Shaping a minibinder for SlyB

The target is a SlyB protein from Bacteroidota, and the sequence used here may be just one domain of it. The site runs along a helical stretch rich in charged and polar side chains, with one tyrosine among them.

Target sequence: MKHSKAFLIASLLIFYASSVFSQKYKTASDTVKLNEEYVSVSNDIAELTSKLTIAKNNMPGYQTKAGDANSDAQSSANASSKQASRATNGDIGDAKNAKKKANKAYSNAQDARDAGNKVKRQDKKIADLNSQLEKKQARLRELDDMKLAIVNKSL

The starting design is a helical minibinder of 88 residues that faces this site with its second and third helices.

Starting sequence: SEISAKELYRRITEALKEIIEALKKGEDDVAIALLQKADPLFDEADAGDWSEESKEKFERLAEIKMAIWRAWREKNPEELEKLMKELD

Computed backbone of the complex, before any changes:
């Protein structure tokens, strides 16, 4: 009992000391540099949050455009298939119409691919911004811990 | 072998100009063949590990590509000419 409590307290102090030794700001003389980084990281968080909000706000429009492009691709593919069936009788007019519809269907399929790729790229952009934001928020917590450790030493 | 972002941008820009020229002449089959030929360039622009500045430029080229085909489908030659000027 007595040794277990002392071991737990010593283990917690050793863990704290190891964390402090790995930290950039350790003493009251570091306070100006600590505060400078805190402001810099806070500004980075504000900027990343703004960029993330904008990227998320743009996503519904990209998704709607991809949905519309997919619908157009499906409709033009169906029209192309129907015209190709009519063209099997050898009529030059039907053959020309089949080619026109095939060209239109191809361009619509390309647009659907491009619009879908834009959604995928936006999704990656949002994921990258989230990752950067999480890193900056973690750094801000580390700076808060260093500040608390410095204050506790001065008491 | 792999090409630079600047050279890829140049090649995609030239491909889009050729497509617009074919569409302006009513040579739709040529324009579609040019699109098919350029497909690897657009795939590289989409998949490459580019700077943010280059990604934005390639994104604009992808938007112009879609606008070209929309203008063609909507029979809007004035928009095709506007897009040609933007590519210059």
């Amino acid at each position: 009992m007595k040794h277990s409590k002392a071991f737990l307290i010593a283990s917690l102090l050793i863990f704290y000391a190891s964390s402090v030794f790995s930290q950039k700001y350790k003493t009251a003389s570091d306070t100006v540099k600590l505060n400078e980084e805190y402001v810099s990281v806070s500004n980075d968080i504000a900027e990343l949050t703004s960029k993330l909000t904008i990227a998320k706000n743009n996503m519904p429009g990209y998704q709607t455009k991809a949905g519309d492009a997919n619908s157009d691709a499906q409709s033009s593919a169906n029209a192309s298939s129907k015209q190709a069936s009519r063209a099997t009788n050898g009529d030059i007019g039907d053959a020309k119409n089949a080619k026109k519809k095939a060209n239109k269907a191809y361009s619509n399929a390309q647009d659907a691919r491009d619009a879908g790729n834009k959604v995928k790229r936006q999704d990656k952009k949002i994921a990258d911004l989230n990752s950067q934001l999480e890193k900056k928020q973690a750094r801000l917590r580390e700076l808060d811990d260093m500040k608390l450790a410095i204050v506790n030493k001065s008491l | 072998s792999e090409i630079s972002a600047k050279e890829l941008y140049r090649r995609i820009t030239e491909a889009l100009k050729e497509i617009i020229e074919a569409l302006k002449k009513g040579e739709d089959d040529v324009a579609i063949a040019l699109l098919q030929k350029a497909d690897p360039l657009f795939d590289e622009a989409d998949a490459g590990d580019w700077s943010e500045e280059s990604k934005e430029k390639f994104e604009r080229l992808a938007e112009i590509k879609m606008a070209i085909w929309r203008a063609w489908r909507e029979k809007n030659p004035e928009e095709l000419e506007k897009l040609m000027k933007e590519l210059d």

Nothing here has been measured: the structures and the outcomes are all computed. Each trial makes mutations in the binder and is compared with the current lead, the best design so far.

Is the predicted effect of D28P/D29L/Q36E/D43G on affinity enhancing, neutral or detrimental? Severely detrimental, and no reliable complex emerges. All four mutations lie in helix 2. In the starting design, D29 rests against target K99 and hydrogen bonds to target N103, Q36 leans on target Y106, and D28 and D43 only graze the site. Leucine cannot make that hydrogen bond, and proline and glycine may unsettle the helix.

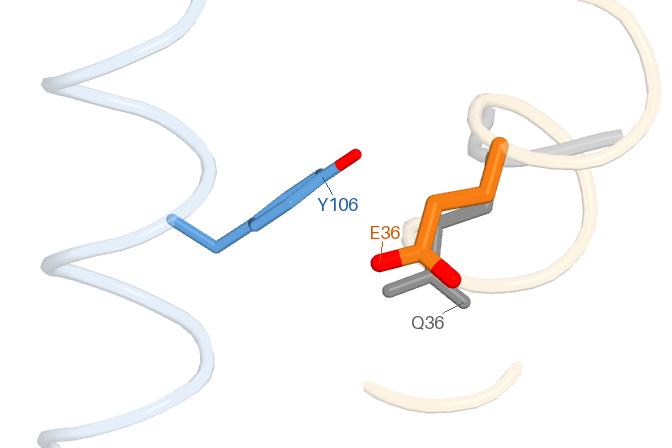
Q36E beside target Y106, overlaid on the earlier pose, with the old side chain gray, the new one orange and the target's residues blue. Here and below, any dashes link polar atoms that lie close in one sampled model; some don't hold up in repeat predictions, and the text doesn't count them.

Could you say whether Q36N/D39L is expected to bind more tightly or more loosely than the current lead? Far more loosely, with no dependable placement on the target. In helix 2, asparagine shortens the side chain that meets target Y106, while leucine replaces an aspartate paired with target R113. Leaving that arginine facing a nonpolar group may be part of the cost.

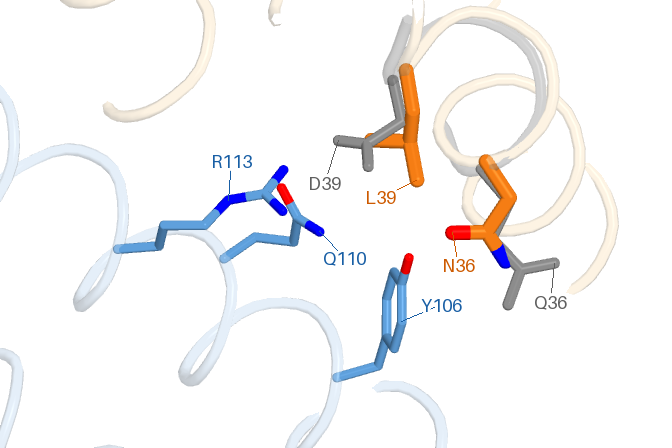
D39L and Q36N with target Y106, Q110 and R113, overlaid on the earlier pose.

What is the verdict on I32T/E59R: tighter, looser or the same? Much looser by prediction, and the binding mode becomes uncertain. I32 in helix 2 nestles against target N103 and Y106, and threonine offers less nonpolar surface. E59 in helix 3 forms salt bridges with target K118 and R121, which would probably repel an arginine.

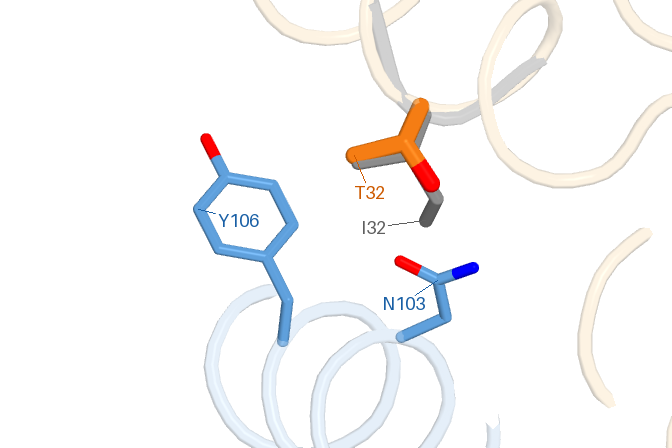
I32T with target N103 and Y106, overlaid on the earlier pose.

Would E18L/D39N/W72Y strengthen the binder's grip? No, the modelled grip weakens sharply, leaving no trustworthy pose. E18 in helix 1 has no lasting contact with the target. D39 loses the charge that pairs with target R113, and W72 in helix 3, which covers target N103 and K104, gives way to a smaller ring. Reduced packing could matter, but the three effects cannot be separated.

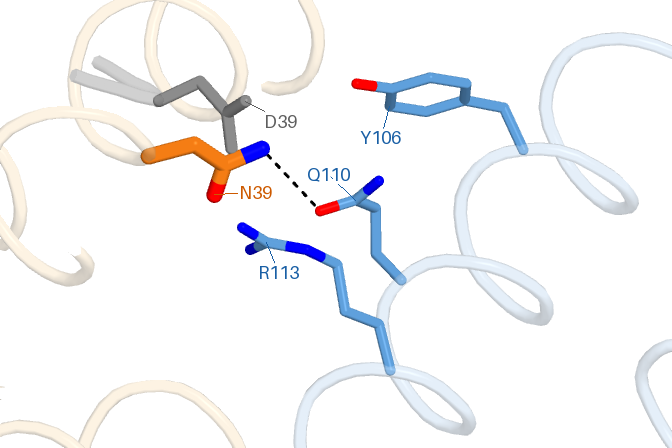
D39N with target Y106, Q110 and R113.

Where does L35H/M66K/R73Y belong: stronger binder, weaker binder or no change? A much weaker predicted binder, with no settled position. L35 in helix 2 lies against target Y106 and Q110, and M66 in helix 3 against target D111 and D114. R73, also in helix 3, hydrogen bonds to target S107 and N108 and forms a salt bridge with target D111, a network that tyrosine is unlikely to reproduce.

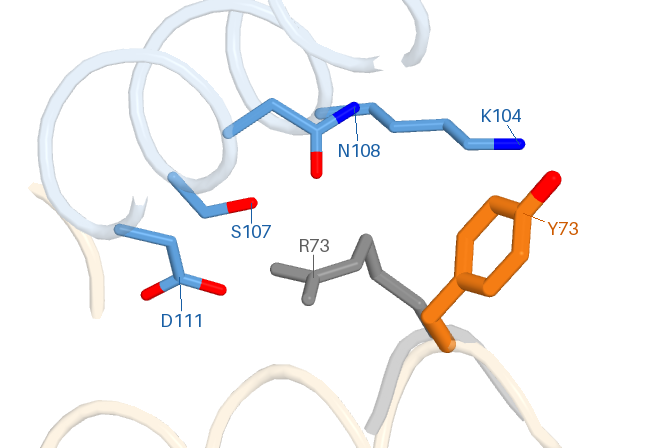
R73Y with target K104, S107, N108 and D111, overlaid on the earlier pose.

If Q36N/D39T/K65R were made, would binding suffer? Yes, predicted binding suffers badly, and no convincing complex forms. The first two mutations alter the side chains meeting target Y106 and R113. K65 in helix 3 hydrogen bonds to target Q110 and pairs with target D114, close to the target's positive R113. Arginine keeps the charge, but its broader tip may fit poorly there.

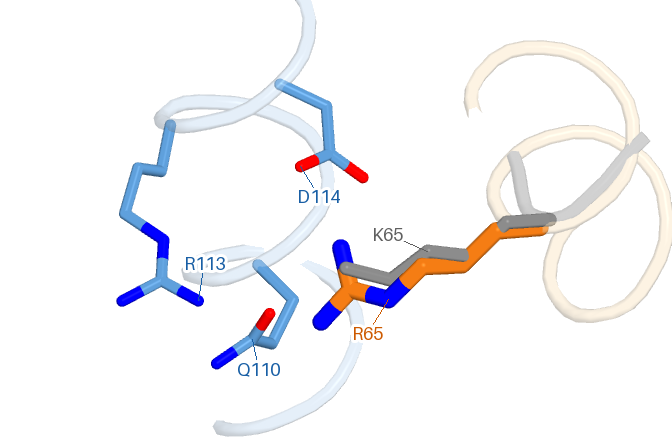
K65R with target Q110, R113 and D114, overlaid on the earlier pose.

How would you classify Q36F/D46W/R70W: enhancing, neutral or detrimental? Strongly detrimental to computed affinity, with the pose left unresolved. Large rings replace Q36, next to target Y106, and R70 in helix 3, which has no regular target partner. D46 in helix 2 gives up its salt bridge with target R121. So much aromatic bulk may suit this polar surface poorly.

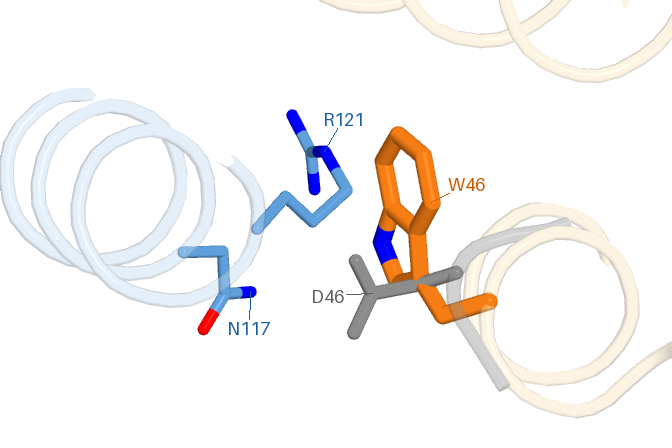
D46W with target N117 and R121, overlaid on the earlier pose.

Does D29E/E59Q/W72H/R73H bind more tightly or more loosely than the current lead? Far more loosely in the prediction, which cannot place it reliably. D29E lengthens the side chain beside target K99, and E59Q removes the charge facing target K118 and R121. Histidine, smaller and mostly neutral, probably replaces neither the broad packing of W72 nor the salt bridge from R73 to target D111.

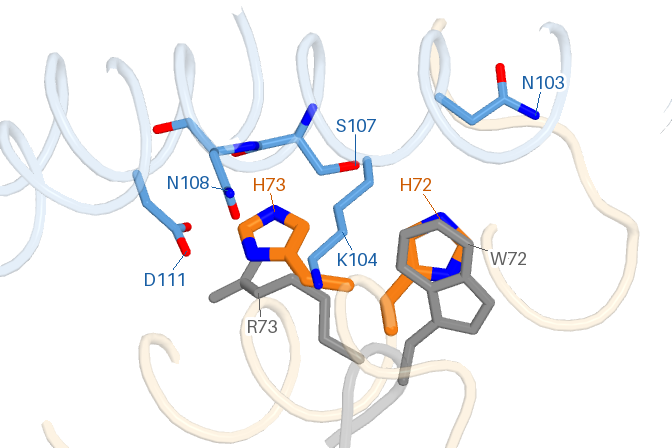
R73H and W72H with target N103, K104, S107, N108 and D111.

Tighter, looser or the same for L35D/D46N? Tighter, as predicted, and this variant becomes the current lead. Where leucine only touched target Y106 and Q110, D35 hydrogen bonds to both and still lies against the tyrosine. N46 holds target R121 by a hydrogen bond in place of a salt bridge. Elsewhere, binder D29 gains a salt bridge with target K99 and loses its hydrogen bond to target N103. The new bonds at position 35 plausibly help, though neither mutation is tested alone.

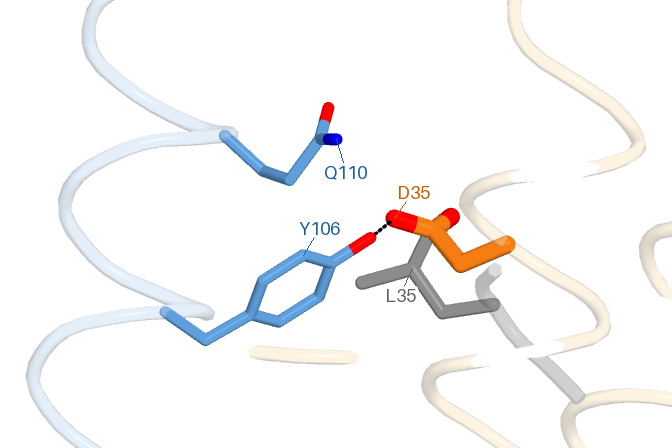
L35D with target Y106 and Q110.

Would D39N/E63D/R70K strengthen the hold on the target? Yes, it strengthens predicted binding, and all three mutations are carried forward. N39 trades the salt bridge with target R113 for a hydrogen bond and keeps another to target Q110. In helix 3, the shorter D63 still pairs with target K118, while position 70 remains without a steady partner. D39N also appears in the much weaker E18L/D39N/W72Y, so that loss probably reflects the other mutations or the different background.

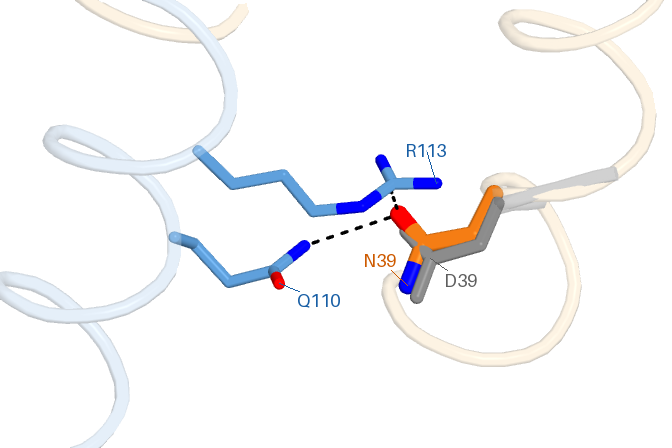
D39N with target Q110 and R113.

Which bin takes N46D/E59D/K65R: stronger, weaker or no change? Weaker, by a wide predicted margin. D46 regains its salt bridge with target R121, and D59 pairs with that arginine but no longer with target K118. R65 loses the lysine's salt bridge to target D114 and merely brushes target Q110. The two lost pairings may outweigh the one gained.

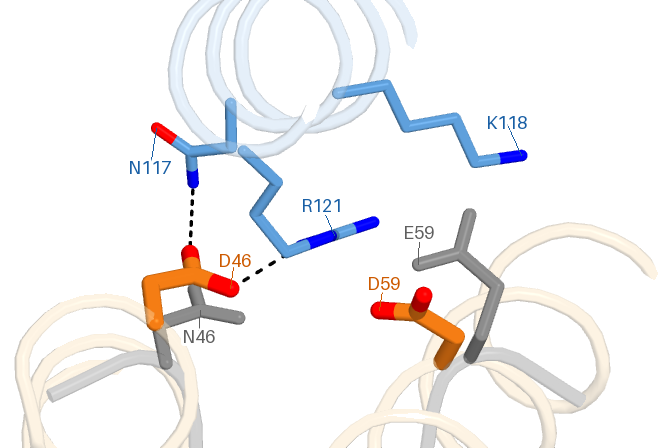
E59D and N46D with target N117, K118 and R121.

Would binding suffer under D43L/E59F/K65Y? Yes, it is expected to suffer greatly, and no credible pose remains. In the current lead, D43 pairs with target R113, E59 with target K118 and R121, and K65 with target D114. None of the uncharged replacements can form these salt bridges, which likely explains the loss.

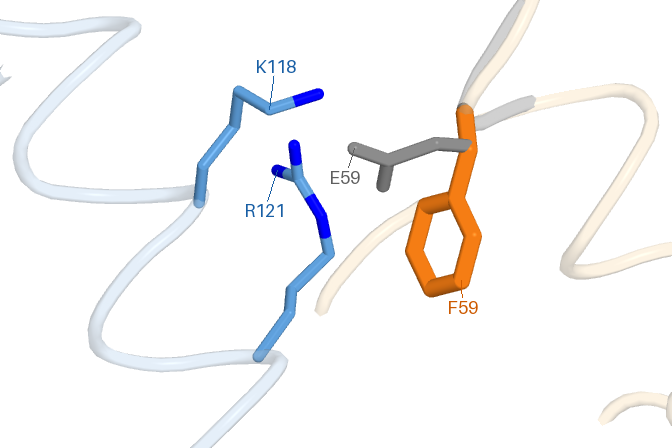
E59F with target K118 and R121, overlaid on the earlier pose.

Is D35P/N46S/R73Y enhancing, neutral or detrimental? Highly detrimental to modelled affinity, and the binder moves to another part of the target. P35 has no stable contact, S46 meets target I54 and N57, and Y73 sits on target V39 and S40. Proline may distort helix 2 while tyrosine dismantles the R73 network, so these new contacts probably reflect a lost fit at the original site.

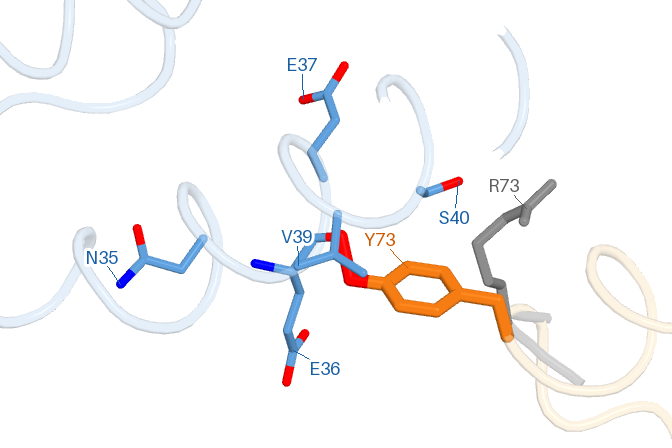
R73Y with target N35, E36, E37, V39 and S40, the old binder overlaid on the new pose.

Would you expect K6E/N46D/E59D/K75E to bind more tightly or more loosely than the current lead? More tightly, the prediction says, and it takes over as the current lead. D46 rests against target R121 and forms a salt bridge with it, while D59 pairs with both K118 and R121 of the target. Binder M66 gains contact with target A115, though D35 loses its hydrogen bond to target Q110.

Positions 6, in helix 1, and 75, in a loop, make no steady target contact before or after, but their new negative charges may suit this lysine-rich target. The same N46D/E59D pair fares far worse alongside K65R, which casts suspicion on that arginine without ruling out a benefit from the two glutamates.

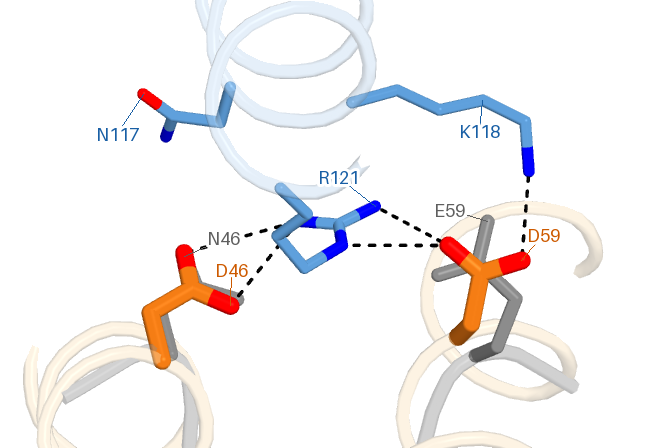
E59D and N46D with target N117, K118 and R121.

What is your verdict on D28G/D29S/Q36M: tighter, looser or the same? Looser, as computed. Position 28 still only skims target N103, and M36 lies against target Y106 as glutamine did. S29 gives up the salt bridge with target K99, and binder W72 loses touch with target S107. The missing charge pair is a plausible cause, and glycine may also loosen helix 2.

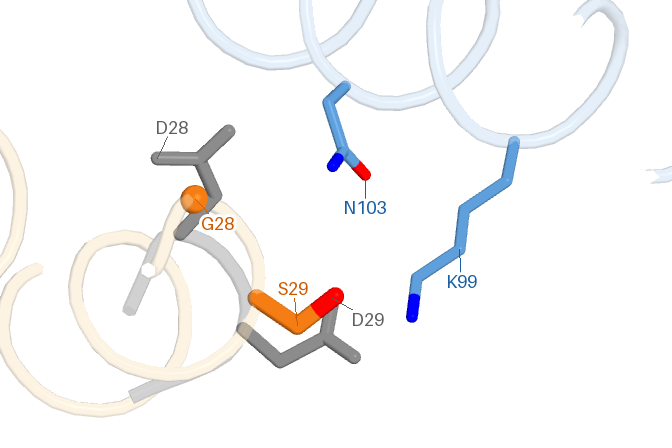
D29S and D28G with target K99 and N103.

Would D43W/S51P/D63Y/R73T give a firmer grip? No, the predicted grip is far weaker, with no well-defined complex. S51 sits in a loop without a lasting target contact, but binder D43, D63 and R73 pair with target R113, K118 and D111, respectively. Removing those charges from both helices probably costs more than the new side chains can return.

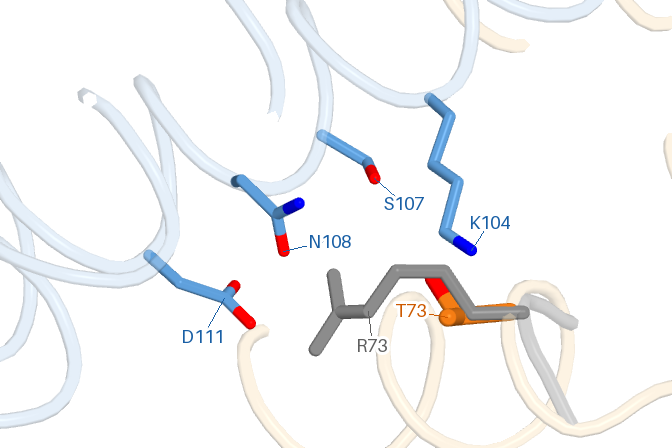
R73T with target K104, S107, N108 and D111, overlaid on the earlier pose.

How would you sort K65A/W72L: stronger binder, weaker binder or no change? A far weaker binder in the model, and its placement is unreliable. Alanine cannot keep the salt bridge with target D114, and leucine lacks the flat ring that W72 lays over target N103, K104 and S107. Either loss, or both, could be responsible.

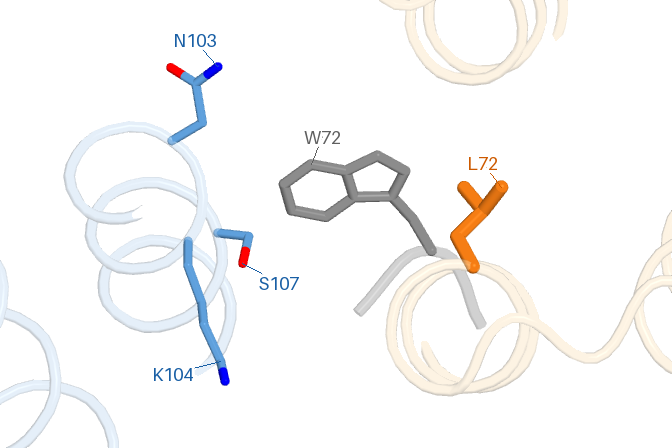
W72L with target N103, K104 and S107, overlaid on the earlier pose.

If N39A/M66Y/R73Y were made, would binding suffer? Yes, computed binding falls steeply, and no clear pose survives. Alanine removes the hydrogen bonds to target Q110 and R113. A rigid ring replaces the flexible M66 against target D111, D114 and A115, and the charge of R73 disappears. Each could contribute.

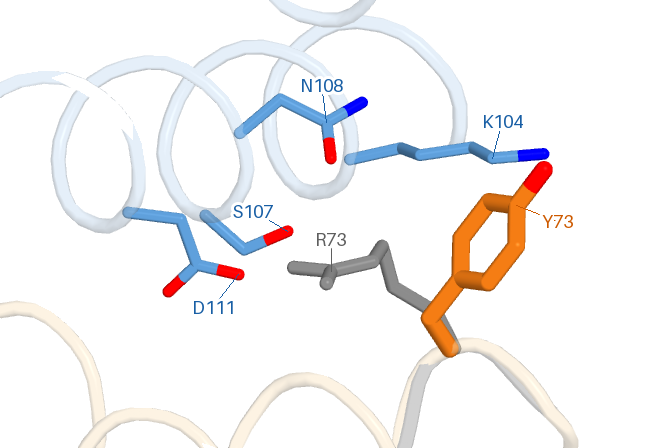
R73Y with target K104, S107, N108 and D111, overlaid on the earlier pose.

The best design overall is the one reached with K6E/N46D/E59D/K75E, and its predicted binding is far better than the start's, with a confidently modelled interface. Relative to the start it carries K6E/L35D/D39N/E59D/E63D/R70K/K75E, position 46 having returned to aspartate.

Final sequence: SEISAEELYRRITEALKEIIEALKKGEDDVAIALDQKANPLFDEADAGDWSEESKEKFDRLADIKMAIWKAWREENPEELEKLMKELD

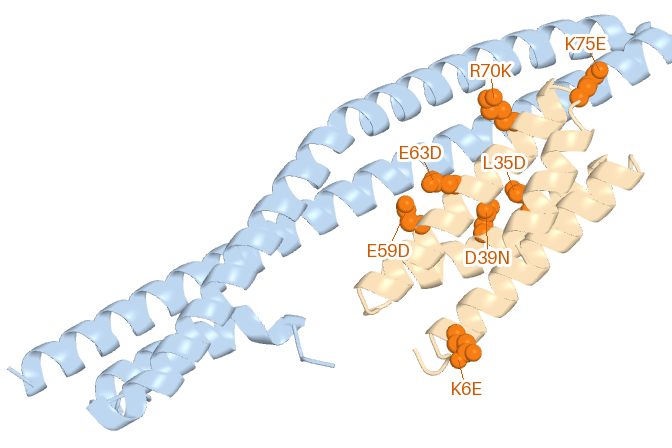
The whole final complex, with the target pale blue, the binder pale orange and the side chains that differ from the start as orange spheres.

What, then, does this target want from a binder? Because the mutations always come in groups, each position's preference is an inference. Along binder helix 2, the predictions favor short polar side chains: D35 hydrogen bonding to target Y106, N39 to target Q110 and R113, and aspartates at 29, 43 and 46 facing target K99, R113 and R121. Asparagine also appears tolerated at 46. Binder I32 and Q36 supply packing around the target's tyrosine.

Along helix 3, the predictions favor acids at 59 and 63 for target K118, with 59 also reaching target R121, and a lysine at 65 for target D114. Binder M66, W69 and W72 provide flexible or broad surfaces that lie along the target helix, and R73 ties together target S107, N108 and D111.

The predictions disfavor swapping these charged contacts for bulky uncharged groups, reversing the charge at 59, and putting proline or glycine into helix 2. Every variant that alters K65, W72 or R73 is predicted to bind far more weakly, even when the replacement looks as mild as K65R or W72Y, so those three are best kept.